Mutating a minibinder against an anti-sigma-factor antagonist from Magnetococcus

Target sequence: MFELHVEGSSARLQLTGDLTIQQAAELKESCVQAVQSGDSLVLNLSGVTRIDLAGLQILCAMHRALVDEGKSLTLQGEIPKPFKETVHIAGFQGCLSADQTRLWK

Starting minibinder: SKMEELKKKFKELADRLIKLMEENYDPENEGAKQLIKYFKFWKDLPPEALPRKEGVDYIKREVKKNFGDNPEVQEVLKKLLDVVDEMNQ

Predicted starting complex, target first:
Amino acid sequence: MFELHVEGSSARLQLTGDLTIQQAAELKESCVQAVQSGDSLVLNLSGVTRIDLAGLQILCAMHRALVDEGKSLTLQGEIPKPFKETVHIAGFQGCLSADQTRLWK
Amino acid sequence: SKMEELKKKFKELADRLIKLMEENYDPENEGAKQLIKYFKFWKDLPPEALPRKEGVDYIKREVKKNFGDNPEVQEVLKKLLDVVDEMNQ
Repeated sequence: MFELHVEGSSARLQLTGDLTIQQAAELKESCVQAVQSGDSLVLNLSGVTRIDLAGLQILCAMHRALVDEGKSLTLQGEIPKPFKETVHIAGFQGCLSADQTRLWK
Repeated sequence: SKMEELKKKFKELADRLIKLMEENYDPENEGAKQLIKYFKFWKDLPPEALPRKEGVDYIKREVKKNFGDNPEVQEVLKKLLDVVDEMNQ
């Protein structure tokens, strides 16, 4: 389940469930809408149960798109352990690190 | 432009790799099937979503795990990842 809430120039994207190749089209659409919806985005991953390389690549693409447009991304809530493990194994630490000022370049 | 040339080359190499994988995978190997799906999805991703060194190393390990040292697969994979490196510069 992917929910985007927009208020003024601020957007909040709540992601729950699996973020795998099976959800990639829907996830990509949600992320595109989130990038277009404001100057700041709050991303909540606390409900994510599983993620694979496709999901990570989409989220990193969203982060980069925001940065390229001078927009911000803030992570809210606790990042699930399965998500952290996949980030580490796949080498995506720079994109989704706790230091959200680190640009995915 | 140079980036558009690299994107076209990336898609061409990804298509070649997918075809080789589809011709050489063990139908009972779920990891190989998932890897084919990843490359089909991956070929249309924007350059900013491309993996960095650790992600590239992960992809190499997954391909070797599921397709072994198949020389045709390894040759095309190397060319593909070389294009990824160039796009990340």

All structures and binding outcomes here were computed from modelled interfaces, and none was measured.

Design 1 made the binder loop mutation R52Y, which was predicted to bind the target more tightly than the starting sequence. The start could not be placed on the target with confidence, whereas the variant could, with Tyr52 just grazing target Cys60 and Arg64. So light a contact explained little, though removing a positive charge near Arg64 may have helped. This became the working design.

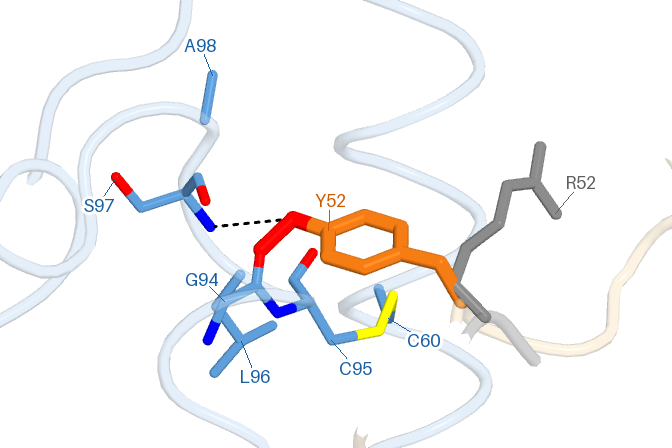
R52Y near target Cys60 and Gly94, with the old binder laid onto the new pose, the old side chain gray, the new one orange and target residues blue. Here and below, any dashes link polar atoms that lie close in one sampled model; the text follows the consensus of the predictions, so the two can differ.

Design 2 combined E54K and R61D in the binder's third helix, and predicted affinity went down. Glu54 had rested against target Gly91, and Arg61 had hydrogen-bonded to the backbone of target Ile89. The variant had no reliable pose. Aspartate cannot donate a hydrogen bond as arginine does, but two charges were reversed at once, so neither could be singled out. Both mutations were dropped.

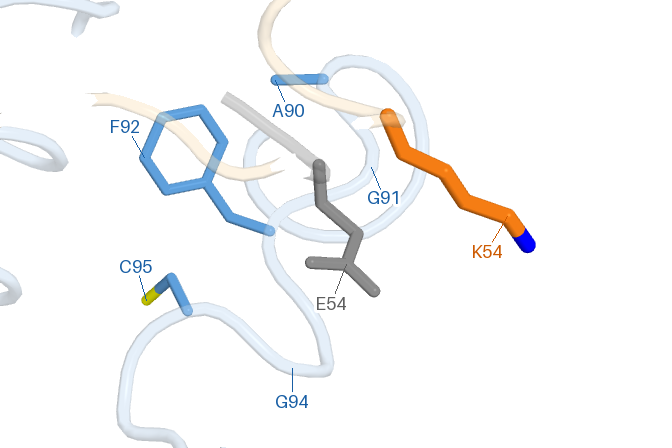
E54K beside target Ala90, Gly91 and Phe92.

Design 3 paired Y38L in the second helix with R61K. With these, modelled binding weakened sharply. Tyr38 had lain against target Leu53, Ala54 and Gln57 and hydrogen-bonded to Gln57, and the variant lacked a dependable pose. Leucine has no hydroxyl, and lysine keeps arginine's charge without its broad hydrogen-bonding group, so either change might have mattered. The working design stayed as it was.

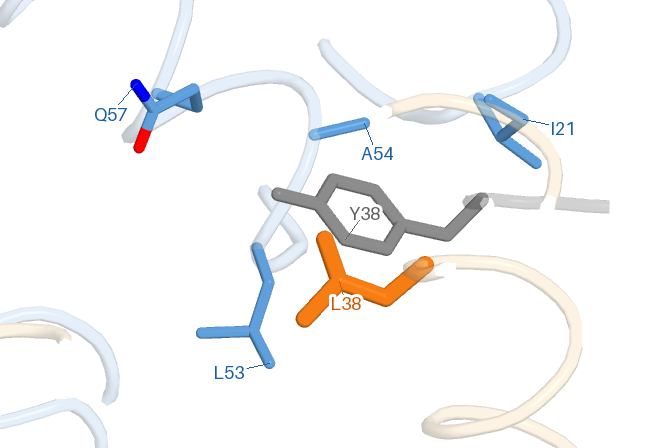
Y38L with target Ile21, Leu53, Ala54 and Gln57.

Design 4 carried F41M in the second helix and N88A near the binder's C-terminus, and predicted binding was impaired. Phe41 had covered a nonpolar patch formed by target Ile21, Ala24, Ala54 and Ile58, while Asn88 had only brushed target Arg64. The variant's placement was uncertain. A flexible methionine may have filled the patch less well than a rigid ring, although it was not tested alone. Neither mutation was kept.

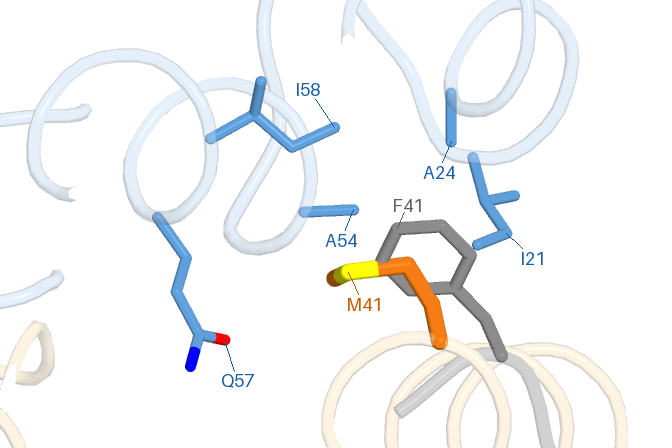
F41M facing target Ile21, Ala24, Ala54 and Ile58.

Design 5 introduced E54I alone, and was expected to bind less tightly than the working design. No trustworthy pose remained. Glutamate's one contact, with target Gly91, did not explain the loss, though the result suggested that this position preferred an acid to a branched hydrophobic group. Glu54 stayed.

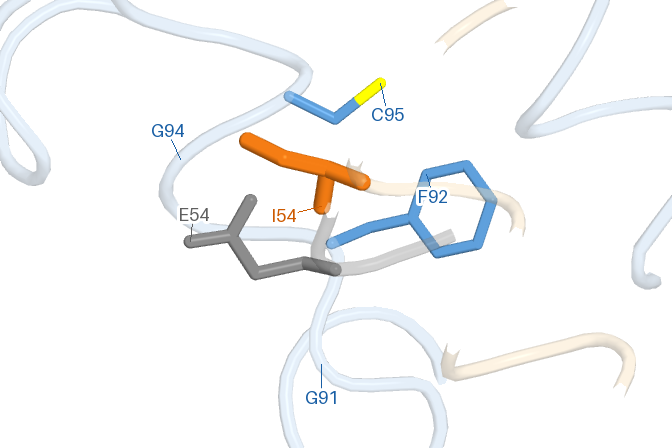
E54I near target Gly91 and Phe92, with the variant laid onto the earlier design's pose.

Design 6 joined A49W in the loop to G55I in the third helix, and predicted affinity rose. Ala49 had scarcely reached target Gln57 and Ala61. Trp49 spread across Lys28, Val32, Ile58 and Ala61, and its backbone hydrogen-bonded to Gln57. Gly55 had skimmed target Gly91 and Phe92, whereas Ile55 pressed against Leu56, Cys60 and Phe92. Both mutations put bulk onto largely nonpolar surface, a plausible source of the gain. Elsewhere, binder Gln34 and Tyr52 gained hydrogen bonds to target Gln22 and His63, respectively, and binder Glu62 met target Leu53. The pair was carried forward.

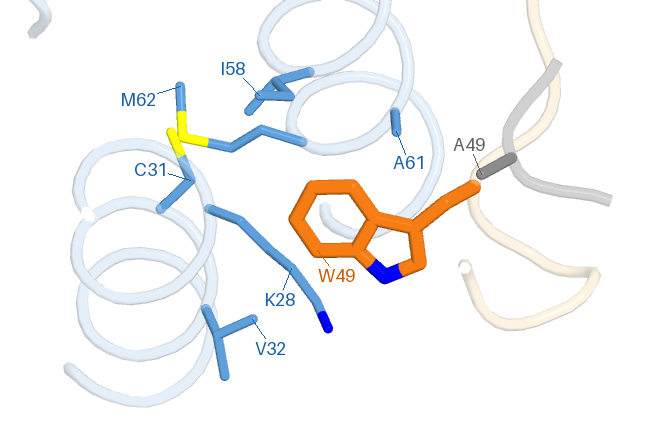
A49W among target Lys28, Val32, Ile58 and Ala61.

Design 7 made Y38V and I55H, and with them modelled binding improved. Val38 gave up the tyrosine's contacts with target Leu53, Ala54 and Gln57 and sat against Ile21. Binder Trp42 took over the packing on Leu53 and the hydrogen bond to Gln57, perhaps because the smaller valine left it room, and binder Gln34 also reached Ile21. His55 kept target Phe92 and exchanged Leu56 and Cys60 for Gln57. The binder lost hydrogen bonds from the Leu50 backbone to target Arg64 and from Tyr52 to target His63, along with the Glu62 contact. Credit could not be divided between the mutations, and both entered the working design.

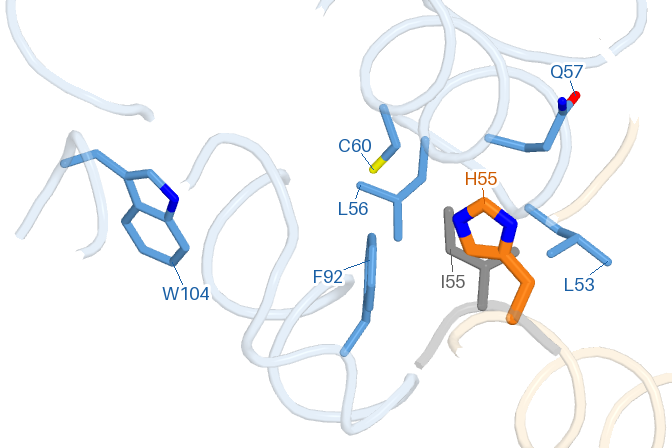
I55H with target Leu56, Gln57, Cys60 and Phe92.

Design 8 tested W49E with H55L, and predicted binding was severely impaired. Trp49 had by then covered target Lys28, Cys31, Val32, Ala61 and Met62, and His55 had lain on Gln57 and Phe92. The variant could not be docked convincingly. Replacing a broad ring with a charge on mostly hydrophobic surface seemed the likelier cause, but the leucine's part was unknown. Both were discarded.

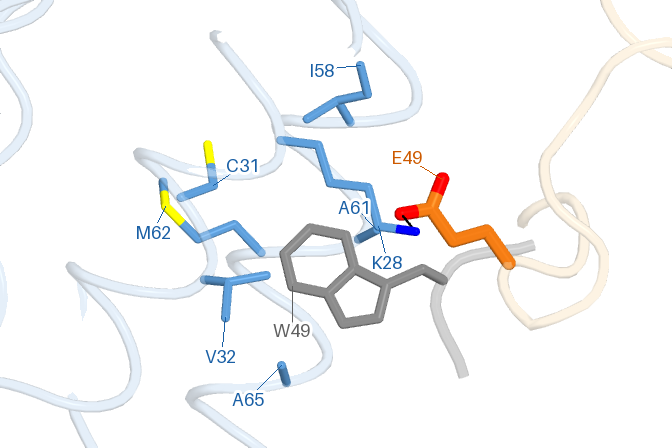
W49E opposite target Lys28, Cys31, Val32, Ala61 and Met62.

Design 9 combined F41I with E54I, and was predicted to bind far less tightly than the working design. Phe41 had contacted target Ile21, Ala24, Ala25 and Ile58, and Glu54 had contacted Phe92. No reliable pose survived. E54I had already been unfavorable alone, so the result did not establish what losing the ring cost. The pair was set aside.

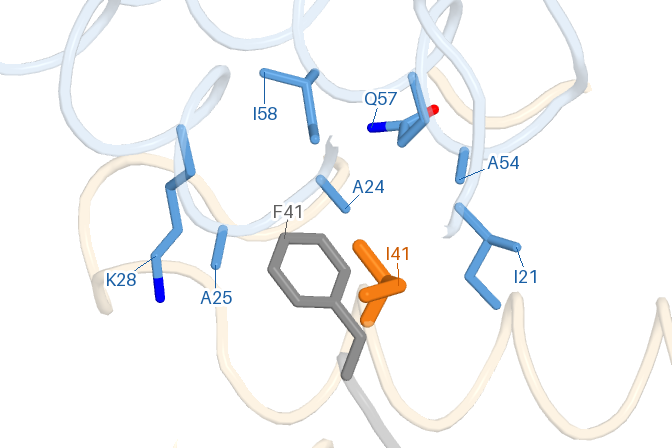
F41I beside target Ile21, Ala24, Ala25 and Ile58.

Design 10 placed H55S and Y58F in the third helix, and predicted affinity fell. Ser55 still touched target Phe92 but no longer Gln57. Phe58 kept the tyrosine's contacts with target Leu53 and Ala90 and added Phe92. The smaller side chain at 55 or the missing hydroxyl at 58 could each have been responsible. The working design was unchanged.

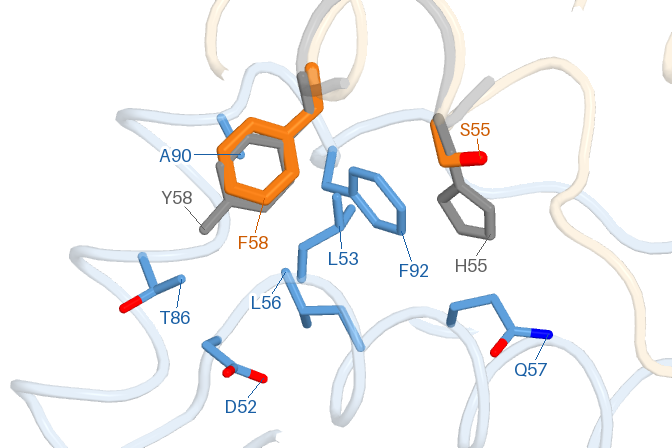
Y58F and H55S with target Leu53, Gln57, Ala90 and Phe92.

Design 11 carried K37Y in the second helix and L50M in the loop. With these, computed binding weakened greatly. Lys37 had only grazed target Ile21 and Gln22, and Leu50 had only grazed Gln57, yet the variant had no credible pose. Such marginal contacts did not account for the drop. Neither mutation was retained.

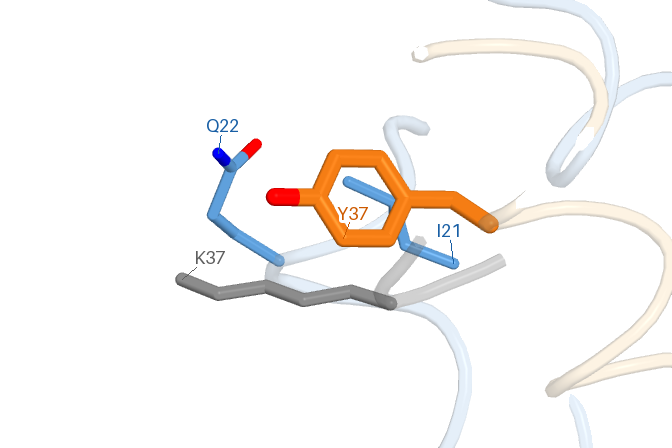
K37Y next to target Ile21 and Gln22.

Design 12 paired L50I with H55E, and predicted binding was strongly impaired. Leu50 had made little contact, while His55 had rested on target Gln57 and Phe92. The variant's pose was unresolved. A carboxylate beside Phe92 would probably be costly to bury, although a second large loss involving Leu50 left that position under suspicion too. Both were rejected.

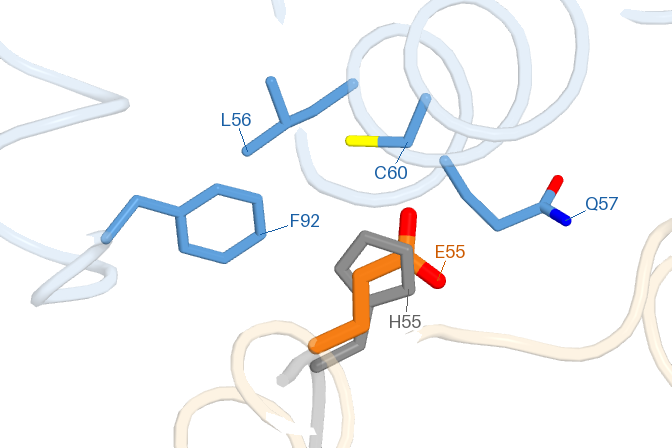
H55E near target Leu56, Gln57, Cys60 and Phe92.

Design 13 made L35E in the second helix, and was expected to bind less tightly than the working design. Leu35 had lightly touched target Leu53, and Glu35 held no consistent contact. The charge may have been unwelcome near that leucine, or may have disturbed the binder's own packing. Leu35 was kept.

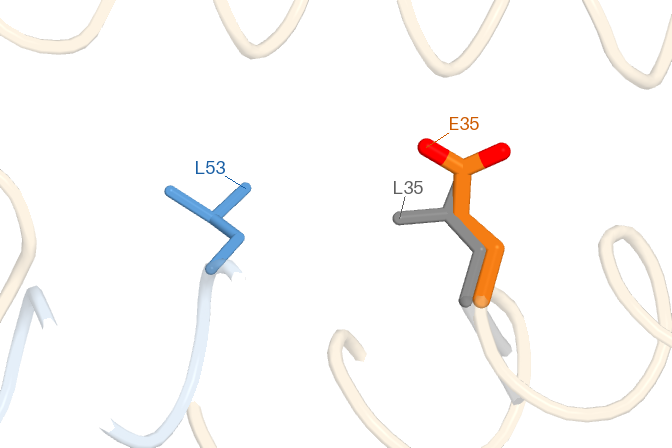
L35E and target Leu53.

Design 14 combined F41Y with the loop mutation L45P, and predicted affinity dropped steeply. Phe41 had occupied the patch around target Ile21 and Ile58, and Leu45 had leaned on target Lys28. The variant could not be placed reliably. Proline restricts the backbone and might have distorted the loop leading to binder Trp49, but this pair alone could not show that. It was not adopted.

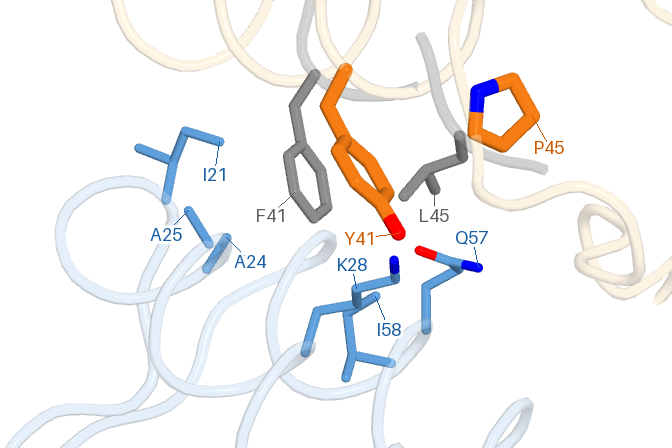
F41Y and L45P near target Ile21, Ala24, Lys28 and Ile58, with the variant laid onto the earlier design's pose.

Design 15 introduced Y52H, and with it modelled binding improved. Tyr52 had come to lie against target Cys60, Ala61 and Arg64. His52 contacted only Arg64, but hydrogen-bonded to it as well. Neutral histidine can accept a hydrogen bond from arginine, and that pairing apparently outweighed the lost packing. This became the working design.

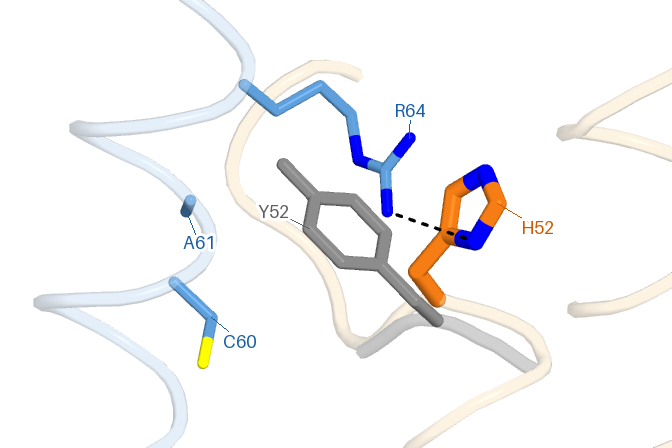
Y52H with target Cys60, Ala61 and Arg64.

Design 16 made F41Y and H55I, and predicted binding was improved. Tyr41 kept target Ile21, Ala24 and Ile58 but lost Ala25. Where His55 had touched target Gln57, Cys60 and Phe92, Ile55 touched Leu53, Leu56, Gln57 and Phe92, a more hydrophobic set that probably suited it. Binder Glu54 gained target Cys60 and binder Tyr58 gained target Asp52, while binder Trp49 lost target Ile58. Neither mutation was isolated, but the tolerance of Tyr41 here pointed toward the proline as the problem in design 14. Both were carried forward.

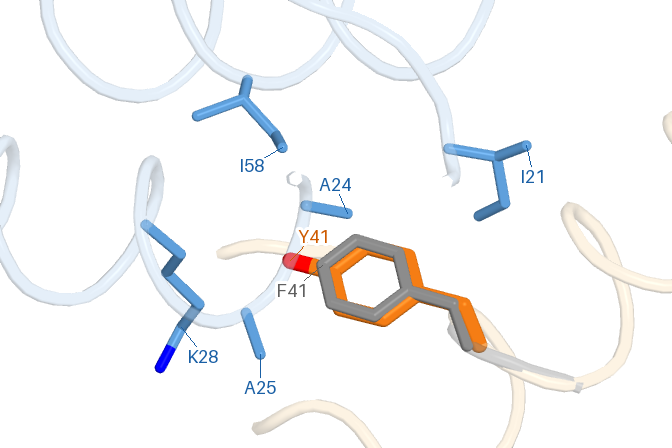
F41Y against target Ile21, Ala24, Ala25 and Ile58.

Design 17 combined W42Y in the second helix with Y58Q, and was predicted to bind much less tightly than the working design. Tyr42 still touched target Gln57 but lost the tryptophan's hydrogen bond to it and its contact with Leu53. Tyr58 had packed against target Asp52, Leu53, Leu56, Thr86 and Ala90 and hydrogen-bonded to the Leu53 backbone, whereas Gln58 kept only the packing on Leu53 and Ala90. Binder Gln34 lost target Ile21 and Gln22, and binder Val38 lost target Ala54. New contacts from binder Lys37 to target Ile21 and from Val38 to target Leu53 evidently did not compensate for shrinking two aromatic side chains. The pair was dropped.

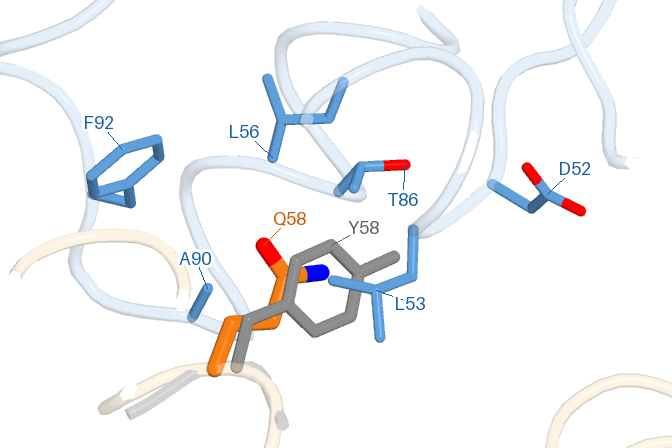
Y58Q among target Asp52, Leu53, Leu56, Thr86 and Ala90.

Design 18 made Q34W in the second helix, and predicted affinity went down sharply. Gln34 had touched target Ile21 and hydrogen-bonded to Gln22. Trp34 kept Ile21, lost the Gln22 bond, and reached Leu53 and Asp52, hydrogen-bonding to the latter. Binder Tyr58 meanwhile lost its contact with target Asp52 and its bond to the target's Leu53 backbone, and binder Glu54 lost target Cys60. The large ring seemed to have made its contacts at the expense of the third helix. Gln34 was retained.

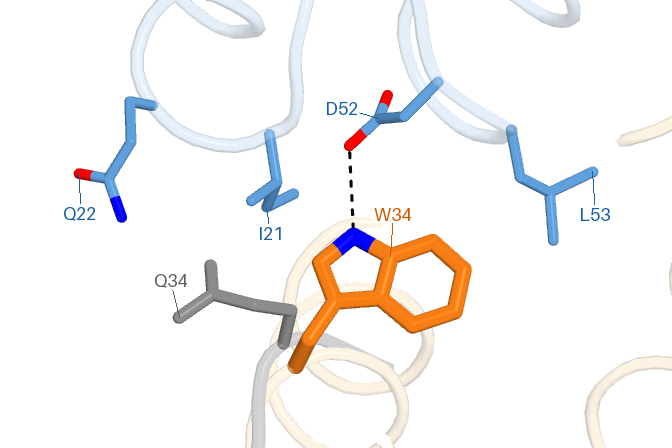
Q34W with target Ile21, Gln22, Asp52 and Leu53.

Design 16 was the best overall. It differed from the start by Y38V, F41Y, A49W, R52H and G55I, had a confidently modelled interface, and was predicted to bind far better.

Final sequence: SKMEELKKKFKELADRLIKLMEENYDPENEGAKQLIKVFKYWKDLPPEWLPHKEIVDYIKREVKKNFGDNPEVQEVLKKLLDVVDEMNQ

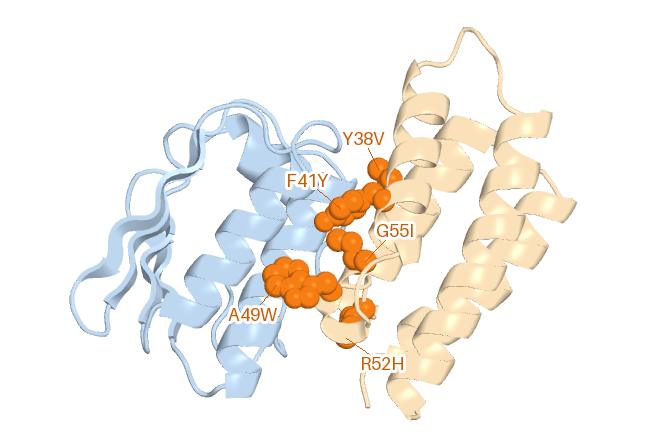
The whole final complex, with the target pale blue, the binder pale orange and the side chains that differ from the start as orange spheres.

Taken together, the predictions favored hydrophobic coverage around the target helix running from Leu53 to Arg64, although many preferences rested on paired mutations. In the binder's second helix, they favored a small valine at 38 and an aromatic ring at 41 over the target's Ile21 patch, with Trp42 on target Leu53 and Gln57. In the loop, they favored tryptophan at 49, spanning target Lys28, Cys31, Val32, Ala61 and Met62. In the third helix, they favored isoleucine at 55 against target Leu56 and Phe92, and tyrosine at 58, which both packed and hydrogen-bonded to the target backbone.

The favored polar residues had specific partners. Binder His52 hydrogen-bonded to target Arg64, as did the backbone of binder Glu48 and Leu50, and binder Glu54 formed a salt bridge with it. Binder Gln34 bonded to target Gln22, and binder Arg61 to the backbone of target Ile89 and Ala90. The predictions disfavored extra bulk at binder position 34, an acid at 35 and isoleucine at 54. With less certainty, they also argued against acids at 49 or 55, proline at 45, replacing Leu50 or Arg61, and giving up the large aromatic side chains at 41, 42 and 58.